The target was a Uma2 family endonuclease from Acetobacteraceae, possibly a single domain of the full protein, with the sequence: MDTVLDRPWTAEAFLAWEDRQEGKHEFDGQHVIEMTGGSIAHQRIVFNLCLALMGLIGDRPLLVVQEMRVRAGASVRYPDVVICAGPLDQTIRTLTDALAAFEVLSDDTATTDRVKKLLDYAALPSLRSYVLLEQTAVAATLFRREPGGPWIATAHTEGTLDLPGLGITLPLTDLYSGLSFPAG

The site considered here comprised a helical stretch from T111 to A123, strands bearing L132, T141, F143 and W151 to A155, and the adjoining loops. All structures and binding outcomes below were computed, with no experimental measurement behind them.

The starting design, a 69-residue minibinder, had the sequence: MPSFVQDGIVLKIKDKKNPAEDLLRKMVEEYAKLNGGEQEIFYYDKDGKQKLAKAKLEGDKPKIIEELN

Structure prediction before any mutation:
């Protein structure tokens, strides 16, 4: 994500500014970062993920939402997919209580920015799971925690992702349906 | 490969071609740099109880600098 403008530095000012923009932007507490569109692989993984999550949550009071901004302390982020508790006022435009967040990785994000984003999400007391999905291989990094506990990270190339507090067991290969990758 | 708990993150290193393990390792290293080389670790005390501490790496050994629980 590129820094586009030198803009006001509070999250409140950023949200008011972004409401007047045509594109989506993130705010890392200091910089405004313009969001770009994803690849076909990105789009298919997001669709497969939403389909799987909707099937797994059934009629439970949970919402699966896409491309919705999440305020985490001084930052505002756009995870690809979020799970949150429902019902919510259908007119809200900013989430503050995500239960799980998922991002499909692109090659152009520096590791420092990945860590800063993790720390932003870690500032949300509601969040128990943060999932990074590779778009170039069947692979995921799962960051999870129990309330009051440390973040525990695991890497996966097969099997399921178990999301604490949600009772969701998410088959990893389902997220990559219809995609092919070179043998590694 | 030896493993240790770092910053509350449990690492399992299995395959150099696993991009998720590669990413996780890089993120843990970057997190340690942002904290001045200090890291949260789990260790076992003399009674075998698992404890959480902040540690600083000196060579290949963690040195506990603050107990967190």
């Amino acid at each position: 994500m590129d820094t586009v403008l030198d803009r006001p530095w509070t999250a409140e000012a950023f949200l008011a500014w972004e409401d007047r923009q045509e594109g989506k932007h993130e705010f890392d507490g200091q910089h405004v970062i313009e969001m770009t569109g994803g690849s076909i692989a990105h789009q298919r993984i997001v669709f497969n993920l939403c389909l799987a999550l909707m099937g797994l949550i059934g009629d439970r009071p949970l919402l699966v939402v896409q491309e919705m901004r999440v305020r985490a302390g001084a930052s505002v982020r756009y995870p690809d997919v979020v799970i949150c508790a429902g019902p919510l006022d259908q007119t809200i435009r900013t989430l503050t209580d995500a239960l799980a967040a998922f991002e499909v990785l692109s090659d152009d994000t520096a590791t420092t920015d990945r860590v800063k984003k993790l720390l932003d999400y870690a500032a949300l007391p509601s969040l128990r799971s943060y999932v990074l999905l590779e778009q170039t291989a069947v692979a995921a990094t799962l960051f999870r925690r129990e309330p009051g506990g440390p973040w525990i990270a695991t890497a996966h190339t097969e099997g399921t992702l178990d999301l604490p507090g949600l009772g969701i067991t998410l088959p990893l290969t389902d997220l990559y349906s219809g995609l092919s990758f070179p043998a590694g | 490969m030896p493993s240790f708990v770092q910053d509350g993150i449990v690492l399992k290193i299995k395959d150099k071609k696993n991009p998720a393990e590669d990413l996780l390792r890089k993120m843990v290293e970057e997190y340690a740099k942002l904290n001045g080389g200090e890291q949260e670790i789990f260790y076992y005390d003399k009674d075998g109880k698992q404890k959480l501490a902040k540690a600083k790496l000196e060579g290949d050994k963690p040195k506990i600098i603050e107990e967190l629980n």

This design served as the initial baseline. It could not be placed on the target with confidence, so none of its residues had assignable contacts.

The first variant, E21R+M27F+E30P, altered the binder's second helix. Its predicted engagement of the target waned, and no reliable pose emerged. Proline may have disrupted the helix, although its effect could not be separated from the others.

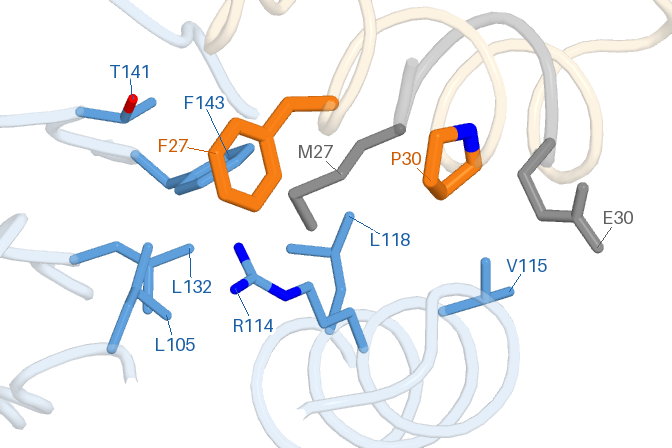
M27F and E30P with target residues R114, V115, L118 and F143, showing old side chains in gray, new ones in orange and the target's in blue. Only one of the repeated predictions is pictured each time, with dashes for its possible hydrogen bonds; some don't hold up in repeat predictions, and the text doesn't count them.

E21Y+M27H put rings at two of the same positions. Were the binder to take on this pair, the expected result would be a loss of binding. Its placement stayed uncertain, leaving no contacts to explain the loss.

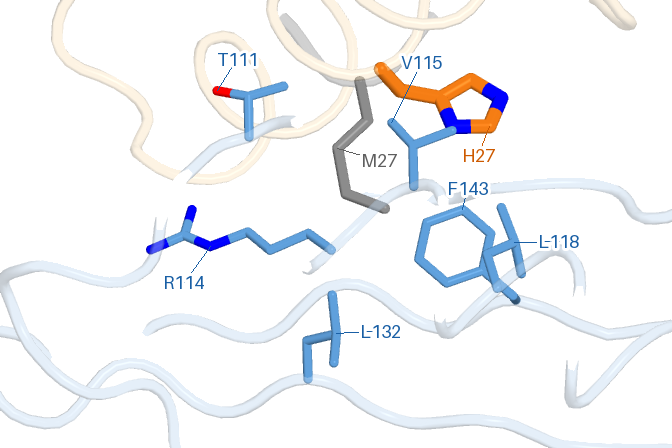
M27H with target residues R114, V115, L118 and F143.

I9A+M27F+I41V shortened side chains in the binder's first helix and second strand and made position 27 aromatic. The complex was predicted to be looser than with the baseline and again lacked a dependable pose. Trimming both isoleucines might have weakened the binder's own packing.

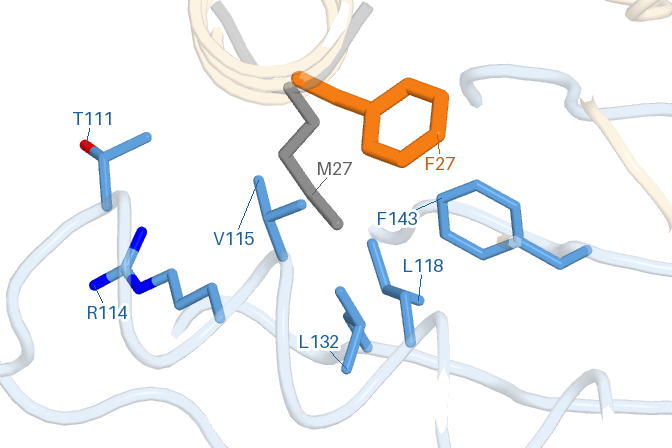
M27F with target residues V115, L118, L132 and F143.

L24F+K26D enlarged a hydrophobic residue and reversed a charge in the second helix. Against the baseline, the computed outcome was worse. With no settled orientation, the cause remained open.

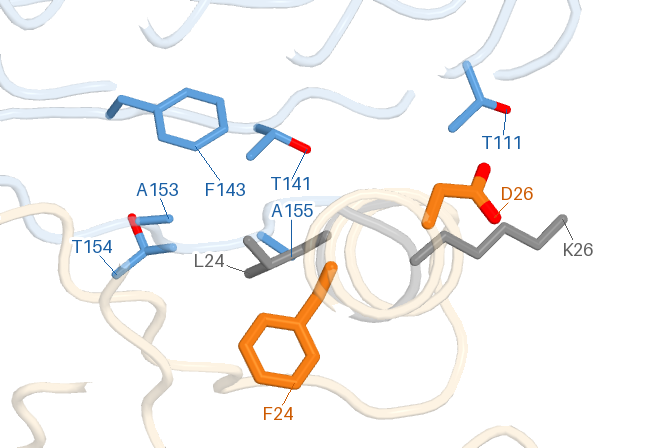
L24F and K26D with target residues T111, T141, F143 and A153.

E21L+E30H removed two acidic side chains from that helix. Applied to this binder, the pair was predicted to be detrimental to binding. No trustworthy interface was available to show why.

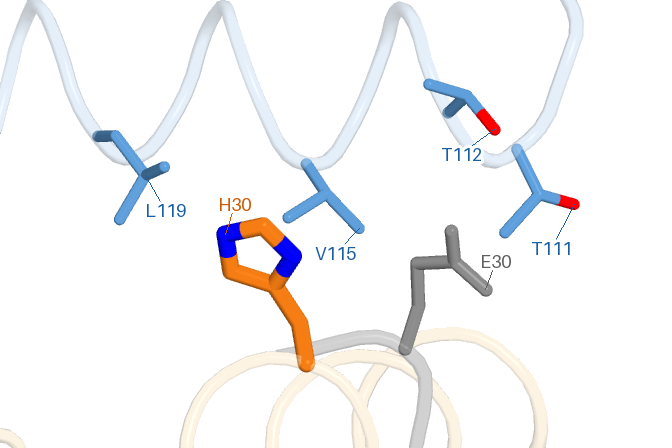
E30H with target residues T111, T112, V115 and L119.

G8L+P19Y+L24W added bulk to both helices. Modelled engagement weakened. The binder still had no clear placement, so crowding by the larger side chains was only a possibility.

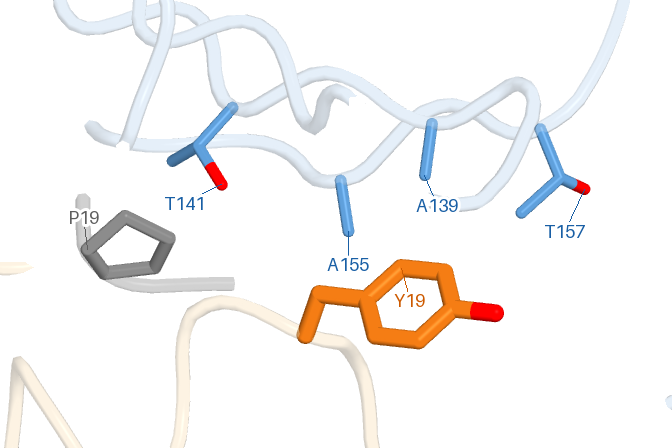
P19Y with target residues A139, T141, A155 and T157, the old binder superposed on the new pose.

I9L+N18S+L23R changed the first helix, the following loop and the second helix. Were the binder to adopt it, essentially no change in binding would be expected. A defined pose nevertheless appeared: binder L9 rested on target L118 and F143, S18 grazed target T157, and R23 lay against target L105 and formed a salt bridge with E134. The charge pair may have helped orient the binder, but the variant was not carried forward.

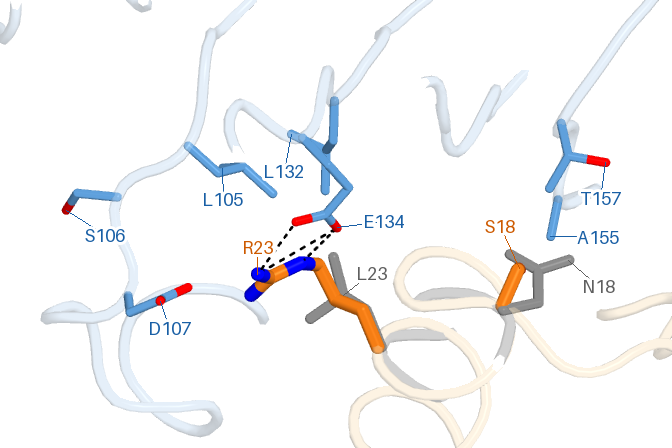
L23R and N18S with target residues L105, E134 and T157.

I9V+L23F+L34E combined a smaller residue in the first helix with an aromatic and an acidic one in the second. The modelled complex was likely looser than with the baseline. It had no reliable geometry from which to infer a reason.

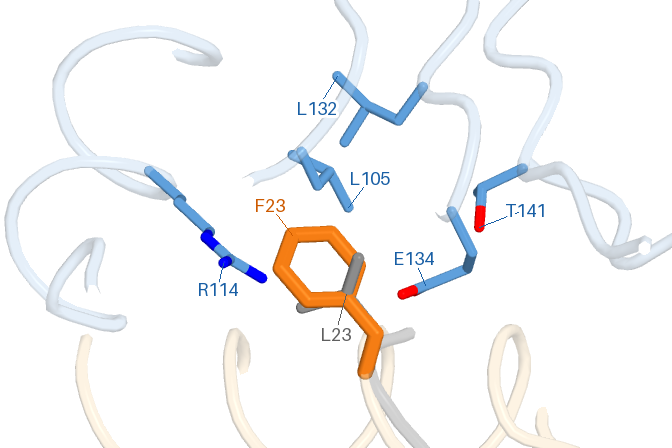
L23F with target residues L105, R114, L132 and E134.

K17N+N18Q+E30F altered the loop between the helices and made position 30 hydrophobic. The prediction, relative to the baseline, was worse. An unresolved pose again left the result unexplained.

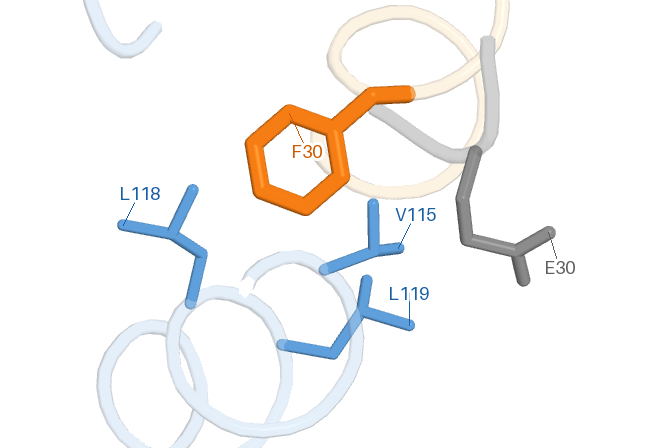
E30F with target residues V115, L118 and L119, the old binder superposed on the new pose.

I9A+Q39V paired alanine in the first helix with valine in the second strand. These replacements were predicted to be beneficial for binding, and the variant became the baseline. The binder now had a defined pose, with P19, E21 and E30 of its second helix against the target, yet neither new residue made steady contact. The effect was presumably indirect, perhaps through valine's preference for strands or altered packing of the first helix, and neither replacement could be credited alone.

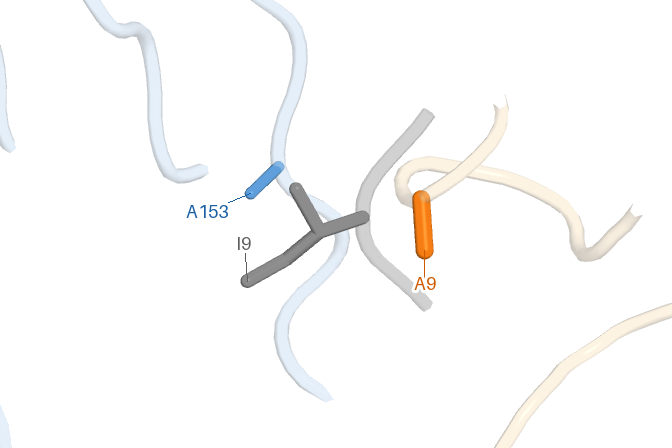
I9A with target residue A153, the old binder superposed on the new pose.

D7W+P19Y replaced binder D7, which had no persistent contact, and P19, which sat against target E134 and A139. Predicted engagement waned sharply, and the defined pose was lost. The compact proline may have suited this target loop better than tyrosine, although tryptophan in the first strand could equally have been responsible.

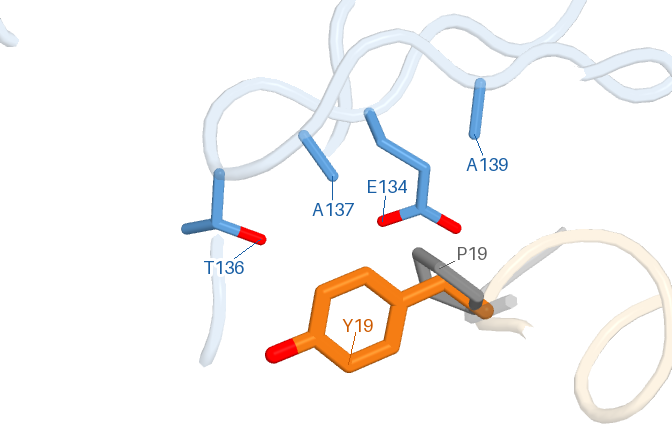
P19Y with target residues E134, T136, A137 and A139.

Q6F+E21K replaced Q6, a first-strand residue without a steady target partner, and E21, which rested on target A155. Were the binder to take on both, the computed result would be a large improvement in binding, and this variant became the baseline. F6 packed against target A153, whereas K21 only brushed A155. Binder M1, P2 and F4 gained contacts with target L119, A123 and A122, respectively, while E30 lost its contact with target V115. A nonpolar ring over the small alanine plausibly helped seat the binder's N-terminal strand, though Q6F was not tested alone.

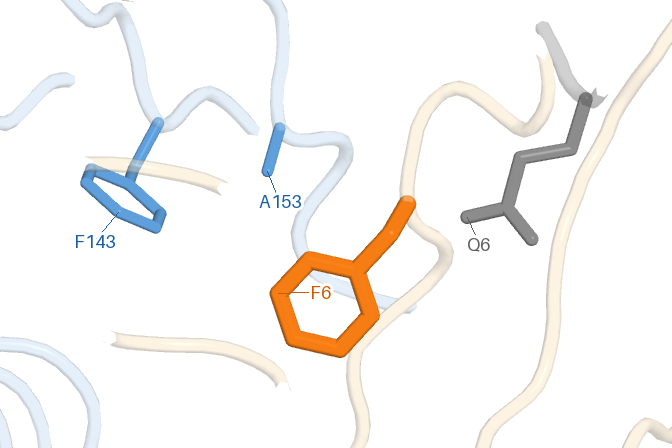
Q6F with target residues F143 and A153, the old binder superposed on the new pose.

D7V+K17H replaced D7, whose backbone now hydrogen-bonded to that of target A153, and K17, which leaned on target G184. The complex was predicted to be far looser than with the baseline. Both interactions survived, and V7 added packing on target T154. Elsewhere, however, binder L24 lost target F143 and binder F42 lost T154, while E30 traded packing on target T112 for a hydrogen bond to it and contact with V115. The lost hydrophobic packing may have outweighed the gains, but the contacts did not clearly account for so large a decline.

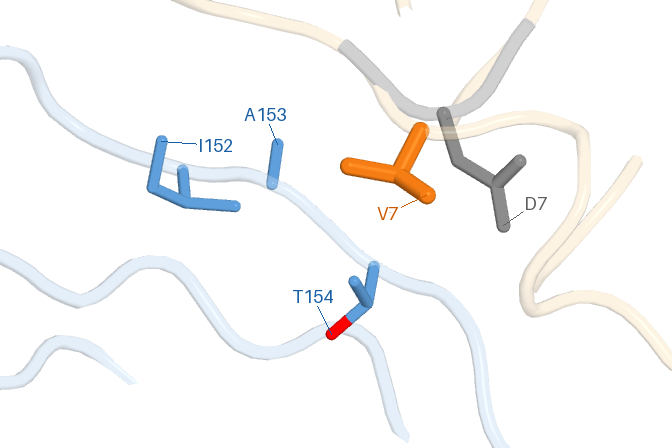
D7V with target residues I152, A153 and T154.

P2L+N18Y changed two loop residues, P2 lying on target A122 and A123 and N18 just reaching target T157. The computed outcome was about equivalent to the baseline, which was retained. L2 covered the same alanines, and Y18 found no lasting partner. Binder E30 gained a hydrogen bond to target T112, but M1 parted from target L119, and P19 from target E134 and A137. The alanine patch appeared to accept either nonpolar side chain.

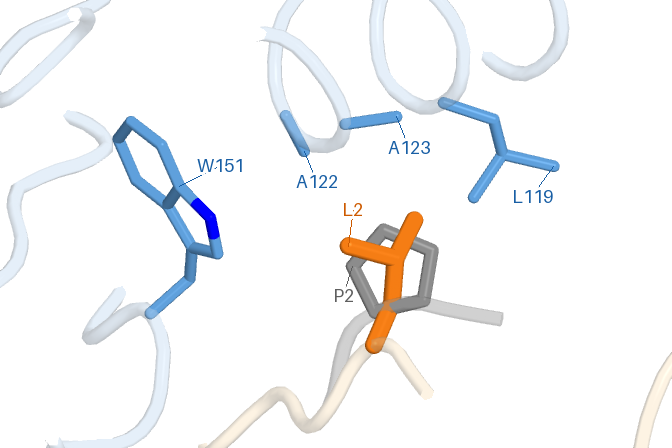
P2L with target residues L119, A122, A123 and W151.

S3V+K21E replaced S3, which shared a backbone hydrogen bond with target W151, and reverted K21, which skimmed target A155. The pair was predicted to be neutral for binding and was not kept. V3 preserved the hydrogen bond and reached target P150, and E21 regained its packing on A155. Backbone pairing probably explained the tolerance at position 3. The apparent dispensability of K21 also suggested, without isolating it, that Q6F had driven the earlier gain.

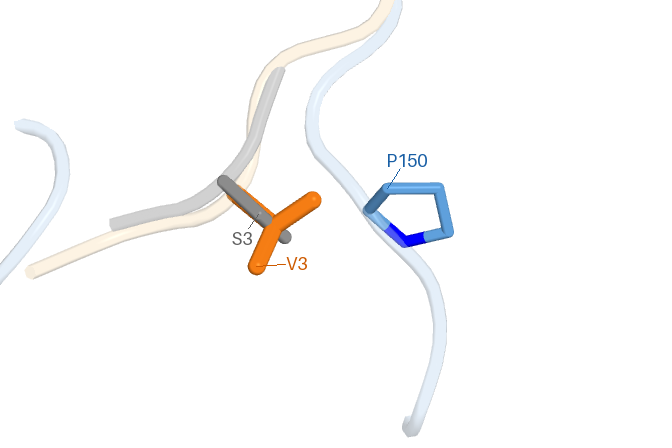
S3V with target residue P150.

D7E+L23G+V28A replaced D7, backbone-paired with target A153; L23, in marginal contact with target L105, R114, L132, E134 and T141; and V28, which had no stable contact. Predicted engagement intensified, and the variant became the baseline. E7 kept the pairing, packed on target T154 and hydrogen-bonded to the backbone of A155. Neither G23 nor A28 touched the target steadily, but binder E30 regained target V115. Glutamate plausibly offered a reach that aspartate lacked and a polar tip absent from valine, while the smaller helix residues may have let the helix settle. Their contributions could not be separated.

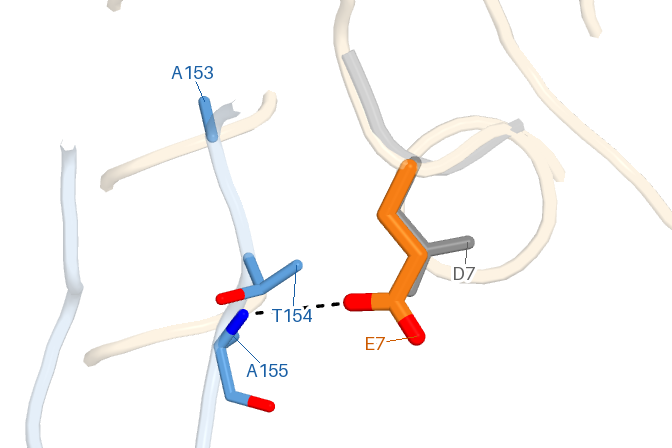
D7E with target residues A153, T154 and A155.

This last variant was the best overall, with a confidently modelled interface and far better predicted binding than the start. It carried Q6F+D7E+I9A+E21K+L23G+V28A+Q39V and had the sequence: MPSFVFEGAVLKIKDKKNPAKDGLRKMAEEYAKLNGGEVEIFYYDKDGKQKLAKAKLEGDKPKIIEELN

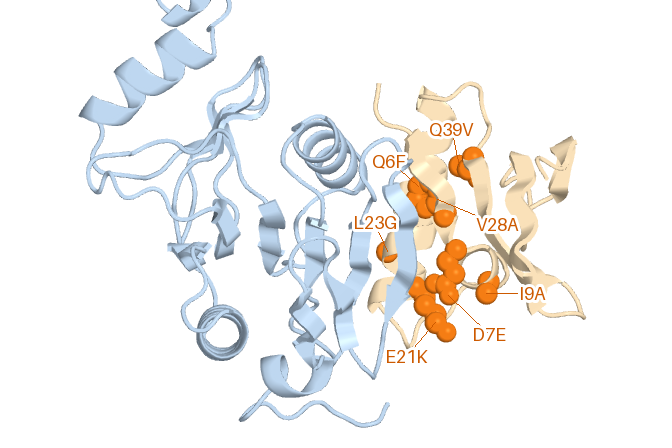
The final complex, with the target in pale blue, the binder in pale orange and side chains differing from the start as orange spheres.

Taken together, the predictions favored a binder that paired a strand with target W151 to A153, here through the backbones of S3, V5 and E7. Nonpolar side chains accompanied this pairing: P2 on target A122 and A123, F4 among L118, L119, A122, F143 and W151, V5 on P150 and I152, and F6 on A153. Position 7 appeared to suit a long polar side chain able to reach the backbone of target A155. Binder V10 and F42 covered more of the same target strand.

The second helix supplied the rest of the favored interface. Compact P19 and A20 lay against the target between E134 and A140, hydrophobic L24 and M27 met target F143 and its neighbors, and E30 and Y31 rested on the target helix. Small residues at binder positions 9, 23 and 28 and valine at 39 accompanied gains without steady contact, whereas positions 2, 3 and 21 tolerated some change. The predictions disfavored variants with tyrosine at 19, tryptophan or valine at 7, or ring-bearing replacements at 24, 27 and 30. Each of these came with other changes, however, and the last group was tried only on a baseline without a defined pose.